The binder covers a stretch of exposed β-strand on a DUF6907 domain-containing protein from Streptomyces, together with a loop near that protein's amino terminus and a neighboring hydrophobic patch. The surface offers nonpolar side chains to pack against, backbone groups free to form hydrogen bonds, and a few charges. The binder is a helical miniprotein of 70 residues. All structures and binding effects described here are predictions, and nothing has been measured.

The target sequence is MSTDNTPKPVVLASATPGMHLSPVLISGVRAFVECPDWCEGHEGDSPAFLPDLSHYSQQVALRGPREGAEWLLLADLRADAFGPDTAPRVVVDAGDDIVEMHPAQALKWADQVTAFADRIRSIARTATEGQA

The starting binder sequence is SYEKILRQNVKIHGEAYGVSYNELYEATTKDPRYKELMEIAKSISEEKFIRELSRIATLVNREILARRAQ

At the outset, the binder's first helix lays Ile12, Ala16 and Tyr17 across the patch formed by target Ile26, Val29, Leu50 and Phe82. Its fourth helix follows the strand from target Arg30 to Glu34, with binder Glu47, Ile50, Arg51 and Ser54 gathered around target Phe32. Further along that helix, Arg55 and Arg62 reach the target's amino-terminal loop, which the third helix also brushes. Each design is compared with the parent, meaning the best design so far, and mutations always refer to the binder.

Ser54Trp, in the fourth helix, is predicted to be severely damaging. The parent's serine lies against target Phe32 and hydrogen bonds to its backbone, whereas the tryptophan design has no reliable bound arrangement. A residue that reaches the backbone with so short a side chain probably has little room around it. An indole would both remove the hydroxyl and push the helix away from the strand, although this design cannot separate those effects.

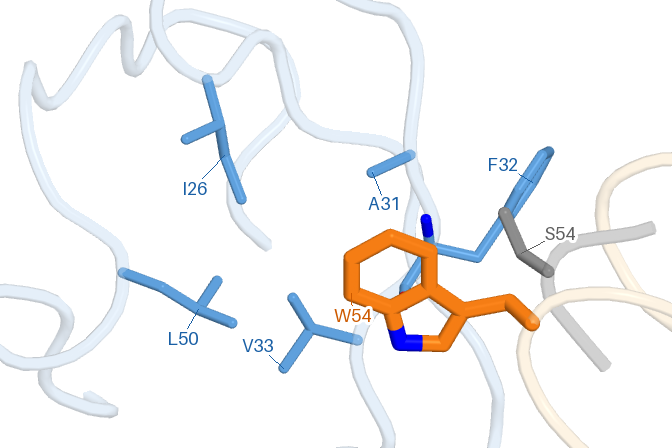
Ser54Trp is shown near target Ala31, Phe32 and Val33, with the old side chain in gray, the new one in orange and target residues in blue. The close-ups each come from a single predicted structure, whose polar contacts are dashed; only those that persist from model to model count as bonds in the text.

With Arg55Glu, a charge reversal one residue along, the modelled interface is about as good as before. Arginine packs on target Leu21 and donates a hydrogen bond to the backbone of Ala13. Glutamate keeps the Leu21 contact, settles against target Ala13 and Ser14, and hydrogen bonds to the backbone of Ala15. Elsewhere, binder Glu46 gains a salt bridge to target Arg30. The new carboxylate also sits close to target Glu34, however, and repulsion between the two may cancel what the closer fit provides. The starting design remains the parent.

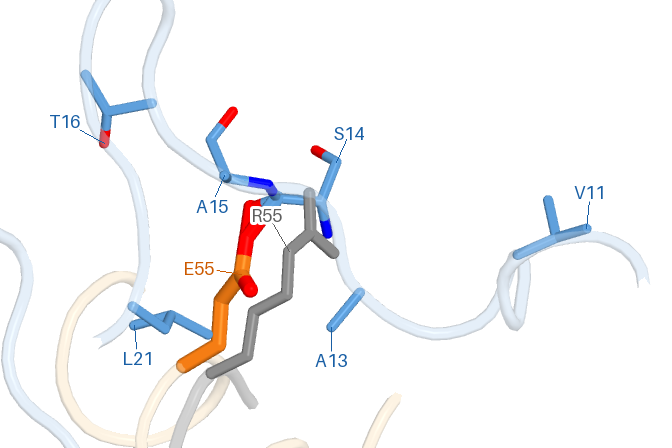
Arg55Glu is shown with target Ala13, Ser14, Ala15 and Leu21.

Ile44Val is predicted to be tolerated, with no gain. The position lies in the loop leading into the binder's fourth helix, and neither side chain makes a lasting contact with the target. Removing one carbon here leaves the interface little to respond to.

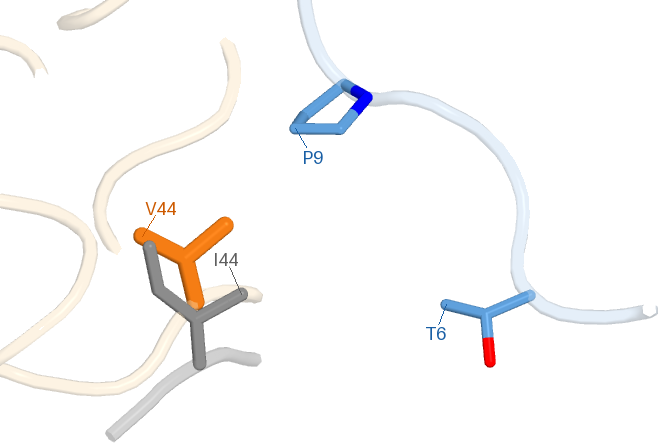
Ile44Val is shown with target Thr6 and Pro9.

When Ile50Trp is introduced into the fourth helix, the modelled interface deteriorates sharply. Isoleucine rests on target Arg30, Ala31 and Phe32, at the heart of the strand contact, and with tryptophan the binder can no longer be placed with confidence. Both residues are hydrophobic, so the likely difficulty is shape: a broad, rigid ring cannot occupy the space of a compact branched chain.

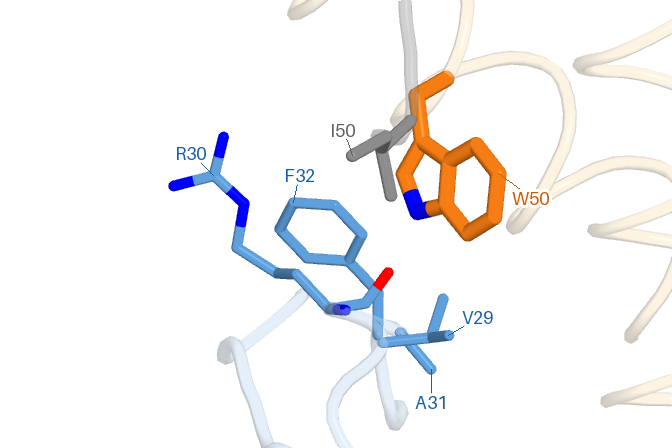
Ile50Trp is shown against target Arg30, Ala31 and Phe32.

Glu52Ile, in the same helix, is computed to be neutral. The glutamate only grazes target Val11, and the isoleucine makes an equally marginal contact with target Leu12. Around it, binder Glu46 forms a salt bridge with target Arg30, while binder Arg55 packs on target Ala15 and pairs with Glu34. These additions bring no overall benefit, which is a reason to be wary of judging a design by its contacts alone.

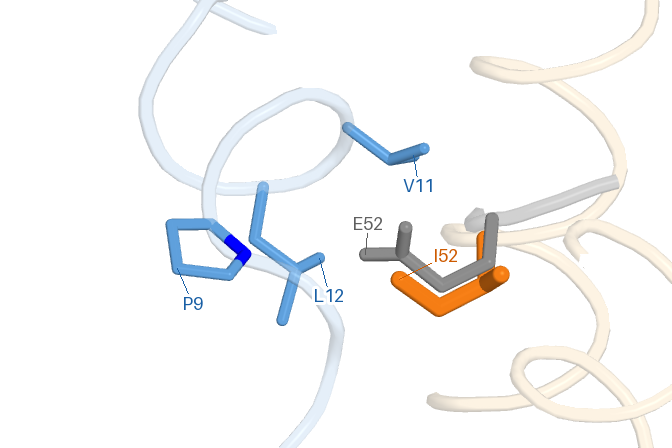
Ile replaces Glu at binder position 52, near target Pro9, Val11 and Leu12.

For Glu39Gln, in the third helix, the modelled interface is essentially unchanged. The glutamate's fleeting contact with target Lys8 disappears, and binder Arg55 picks up some packing on target Ala15. One might expect an acid near a lysine to matter, but such a loose, peripheral pairing probably contributes little in competition with water.

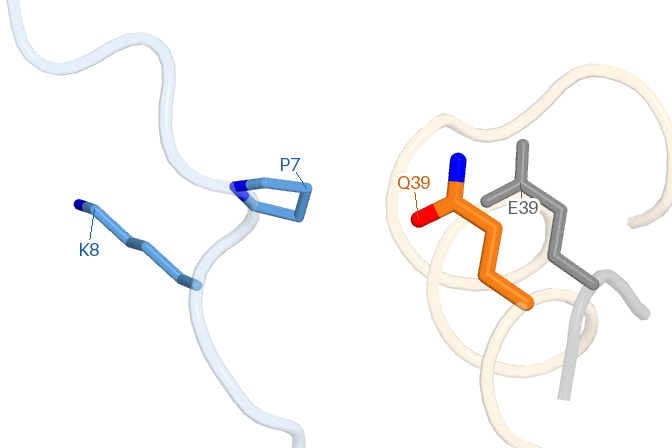
Glu39Gln is shown beside target Pro7 and Lys8.

Ile12Leu, in the first helix, is computed to be favorable. Isoleucine packs on target Ile26, Val29 and Leu50; leucine keeps Ile26 and Leu50 but lets go of Val29, so the contacts alone do not explain the gain. The two residues are isomers, and moving the branch one carbon further from the backbone may let the side chain sit more comfortably in the patch. Leucine also has the greater helix propensity, which could help. This design becomes the parent, and binder Leu12 is carried forward.

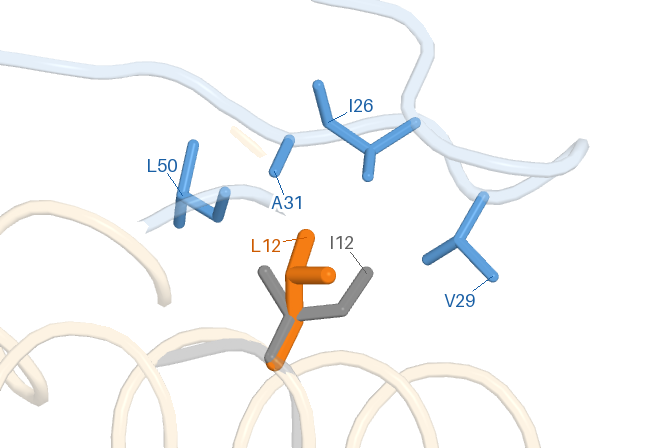
Ile12Leu is shown among target Ile26, Val29, Ala31 and Leu50.

Ile50Gln is computed to be strongly unfavorable. In place of the isoleucine's packing on target Arg30, Ala31 and Phe32, there is no dependable docking at all. Glutamine is far less bulky than tryptophan, so excess size is unlikely to be the whole story at this position. Its amide would have to shed water to enter a site that seems better suited to hydrocarbon.

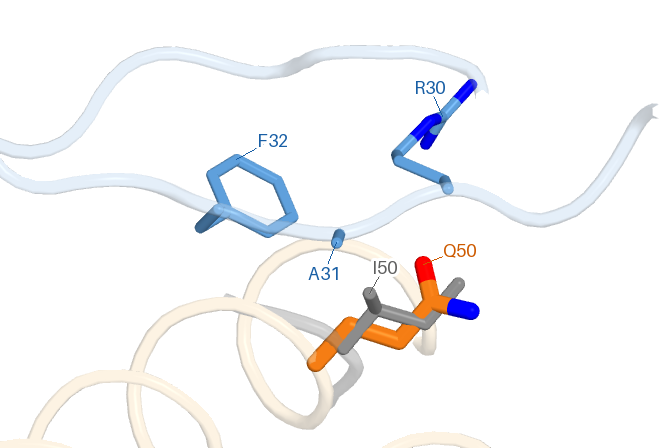
Ile50Gln is shown with target Arg30, Ala31 and Phe32.

The shortening in Glu15Asp is predicted to be tolerated, and the parent stays as it is. This first-helix residue goes from skimming target Pro51 to packing against it. The charge is conserved, and a little extra contact at the rim of the hydrophobic patch apparently counts for little.

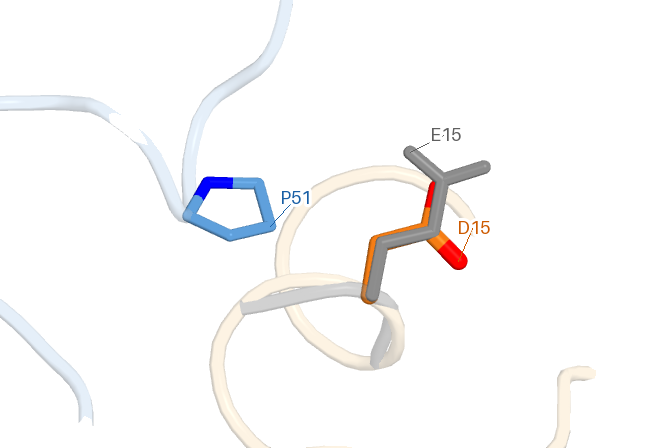
Glu15Asp is shown next to target Pro51.

With Ala16Ile, at the next position, the modelled interface deteriorates badly. Alanine's methyl group packs on target Leu50 and Phe82, while the isoleucine design yields no trustworthy complex. A hydrophobic patch might seem to invite a larger nonpolar residue, but the helix probably lies so close here that little more than a methyl fits. Isoleucine branches right beside the backbone and has few ways to turn its bulk aside.

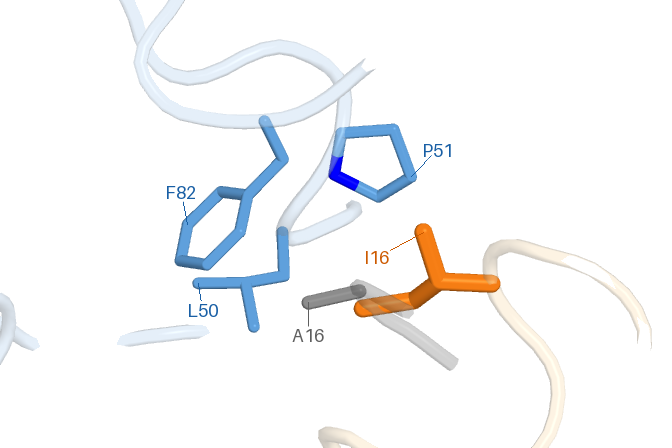
Ala16Ile is shown with target Leu50, Pro51 and Phe82.

Ile50Lys is predicted to be highly damaging. Once again, replacing the residue that covers target Arg30, Ala31 and Phe32 leaves the binder's position uncertain. Lysine has a hydrocarbon stem, but it is unbranched and ends in a positive charge, which would be costly to bury and could be repelled by target Arg30. Taken with tryptophan and glutamine, this suggests that the site needs both nonpolar character and a shape close to isoleucine's.

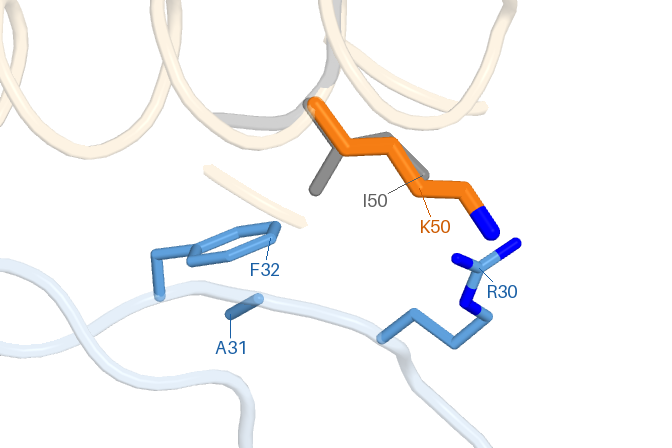
Ile50Lys is laid onto the earlier design's pose, beside target Arg30, Ala31 and Phe32.

Ile40Thr, in the third helix, leaves the modelled interface at about the parent's level. Isoleucine packs on target Lys8, and threonine packs on target Val10 instead. Threonine keeps the branched shape while adding a hydroxyl, and this edge of the interface is probably open enough to accept the polarity. The mutation is not kept.

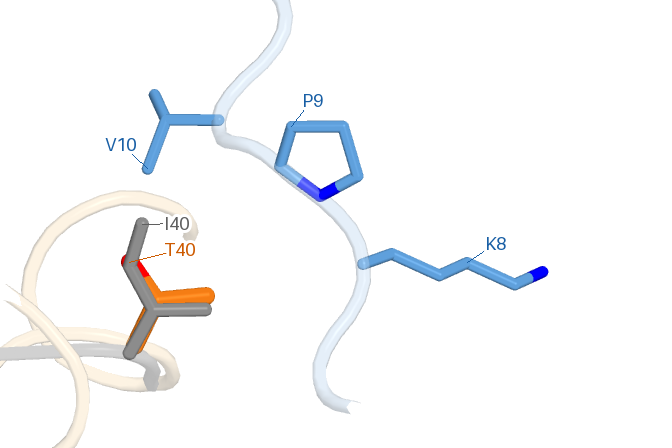
Ile40Thr is shown along target Lys8, Pro9 and Val10.

Arg51Met is predicted to be tolerated without being advantageous. Methionine packs on target Leu21 and Phe32 just as arginine does, and nearby binder Arg55 gains a hydrogen bond to the backbone of target Ser14. The useful part of this fourth-helix arginine therefore seems to be its long aliphatic stem, which methionine can imitate without any charge.

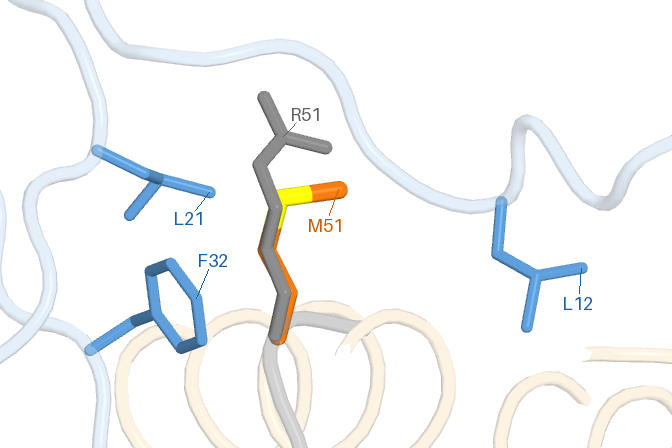
Arg51Met is shown with target Leu12, Leu21 and Phe32.

Ile44Leu makes no appreciable difference to the modelled interface. Like isoleucine and valine, leucine in this binder loop stays out of steady contact with the target. Binder Leu59 loses its packing on target Ala13, at no evident cost. The same isomer swap that helps at binder position 12 does nothing here, presumably because there is no target surface for it to fit.

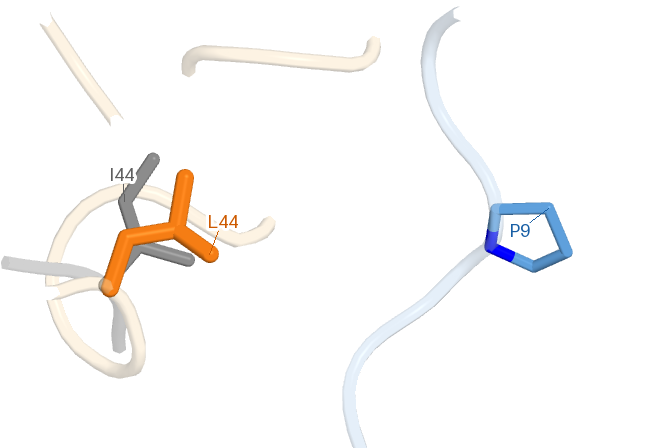
Ile44Leu is shown near target Pro9.

Arg51Lys is computed to be neither favorable nor unfavorable. Lysine preserves the packing on target Leu21 and Phe32. Arginine, methionine and lysine end in quite different groups but share a long, flexible chain, which supports the idea that this chain is what the target uses. The parent keeps its arginine.

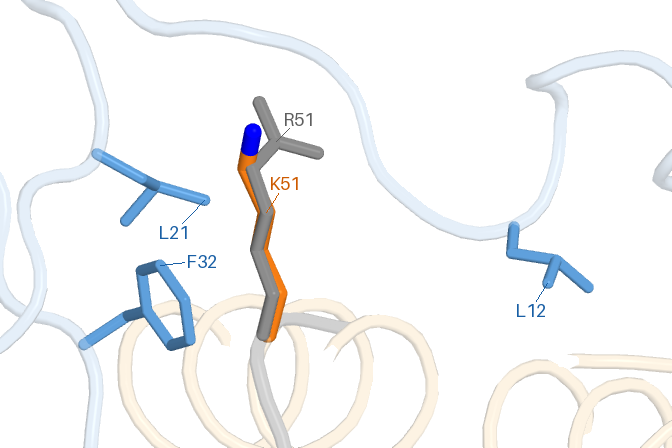
Arg51Lys is shown beside target Leu12, Leu21 and Phe32.

Ala16Leu, in the first helix, is computed to be very unfavorable. Leucine still packs on target Leu50, but the contact that alanine makes with Phe82 is lost, and new packing between binder Thr58 and target Glu34 does not compensate. That a larger residue touches less of the patch suggests that it displaces the helix. Since leucine and isoleucine both fare poorly, size is a better explanation at this position than the location of the branch.

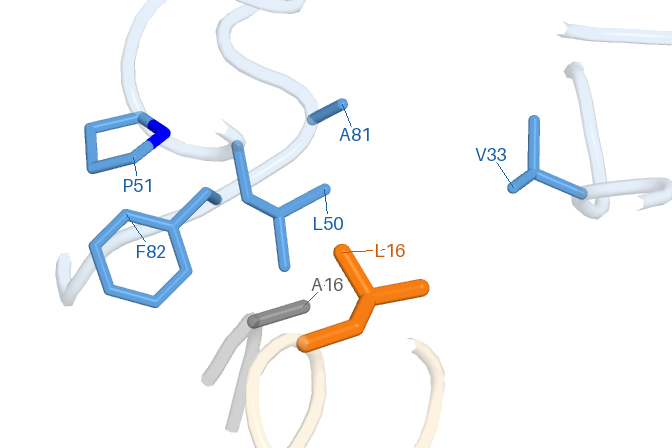
Ala16Leu is shown with target Val33, Leu50, Pro51 and Phe82.

With Arg55Gln, in the fourth helix, the modelled interface improves. In the current parent, the arginine only packs on target Leu21. Glutamine retains that contact, adds packing on target Ala13, Ser14 and Glu34, and hydrogen bonds to both the Ser14 backbone and Glu34. More of the target loop is engaged as well: binder Glu36 packs on target Leu12, and binder Glu52 packs on target Val11 and hydrogen bonds to the backbone of target Leu12.

The comparison with glutamate at this position is useful, although that mutation was made in a different parent. The two side chains have nearly the same length, and both nestle against the loop. A neutral amide, however, can donate a hydrogen bond to target Glu34, where a carboxylate faces a like charge. That difference plausibly accounts for the predicted gain. This design becomes the parent, carrying Ile12Leu + Arg55Gln.

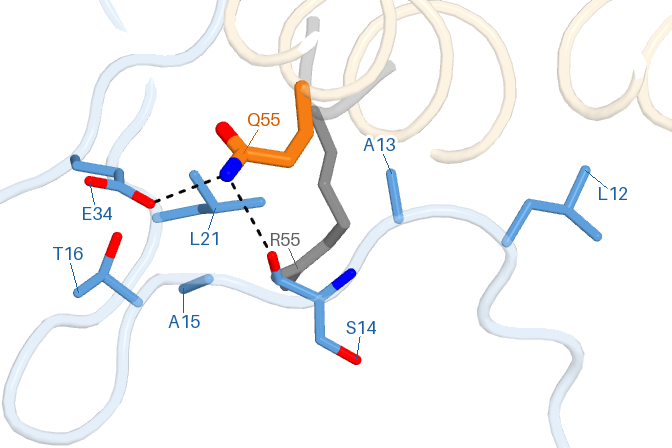
Arg55Gln is shown with target Ala13, Ser14, Leu21 and Glu34.

Glu36Ala, in the third helix, is predicted to be tolerated but brings no advantage. Alanine packs on target Leu12 as the glutamate does. The contact probably depends on the part of the side chain nearest the helix, so the carboxylate is dispensable. The parent is unchanged.

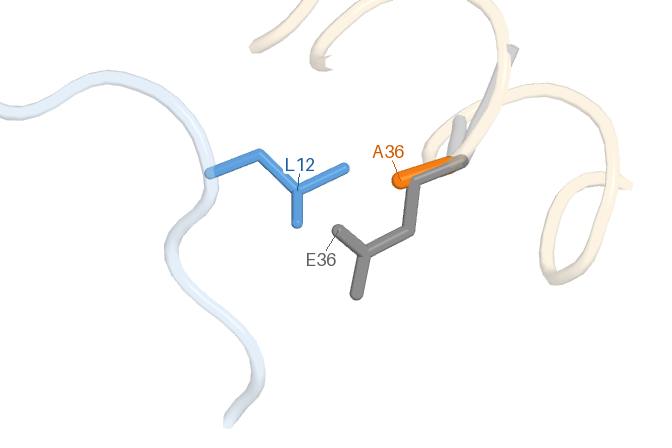
Glu36Ala is shown against target Leu12.

For Ile40Leu, the modelled interface holds steady. In this parent the isoleucine packs on target Val10, and leucine extends that contact to target Leu12 without a clear benefit. Together with the threonine result, this marks a permissive position on the third helix, and the mutation is not carried forward.

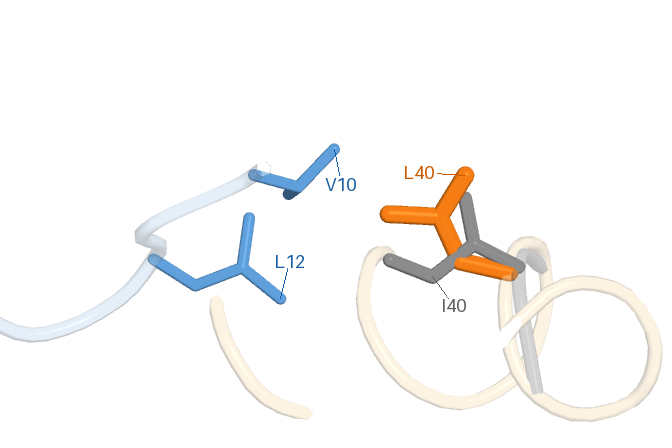
Ile40Leu is shown with target Val10 and Leu12.

The best design overall is Ile12Leu + Arg55Gln. It is computed to be far more favorable than the starting binder, and its interface is predicted with confidence.

Its sequence is SYEKILRQNVKLHGEAYGVSYNELYEATTKDPRYKELMEIAKSISEEKFIRELSQIATLVNREILARRAQ

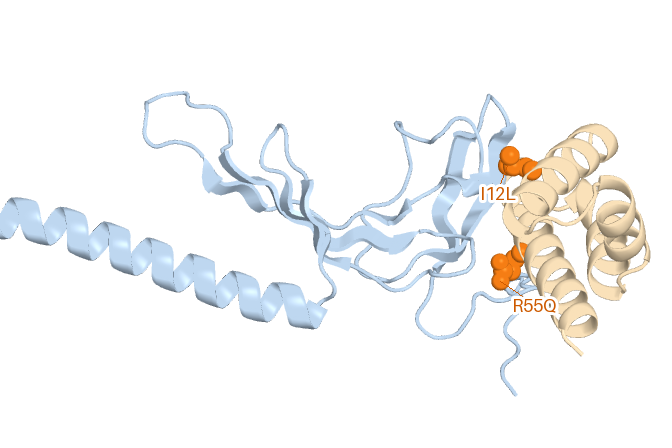
The final complex is shown with the target in pale blue, the binder in pale orange, and the mutated side chains Leu12 and Gln55 as orange spheres.

For this target, the predictions favor a binder that lies close to both the exposed strand and the hydrophobic patch. Along target Arg30 to Phe32, they favor a compact, branched hydrocarbon at binder position 50 and a small hydrogen-bonding residue at position 54, as isoleucine and serine provide. Position 51 appears to need only a long, flexible chain over target Leu21 and Phe32, with or without a charge. On the patch, leucine is preferred to isoleucine at binder position 12, against target Ile26 and Leu50, and alanine suits position 16, against target Leu50 and Phe82. Between the target's amino-terminal loop and Glu34, the best residue tried at binder position 55 is glutamine, a neutral side chain that can hydrogen bond to both.

The final model also has binder Asn9 hydrogen bonded to the target Arg30 backbone, Tyr17 on target Phe82, and salt bridges from Glu46 to target Arg30 and from Arg62 to target Glu34, though no mutation tests their importance. Binder positions 15, 36, 39, 40, 44 and 52 accept the substitutions tried, with little predicted gain. What the predictions warn against most is added bulk at positions 16, 50 and 54, and polar or charged side chains at position 50.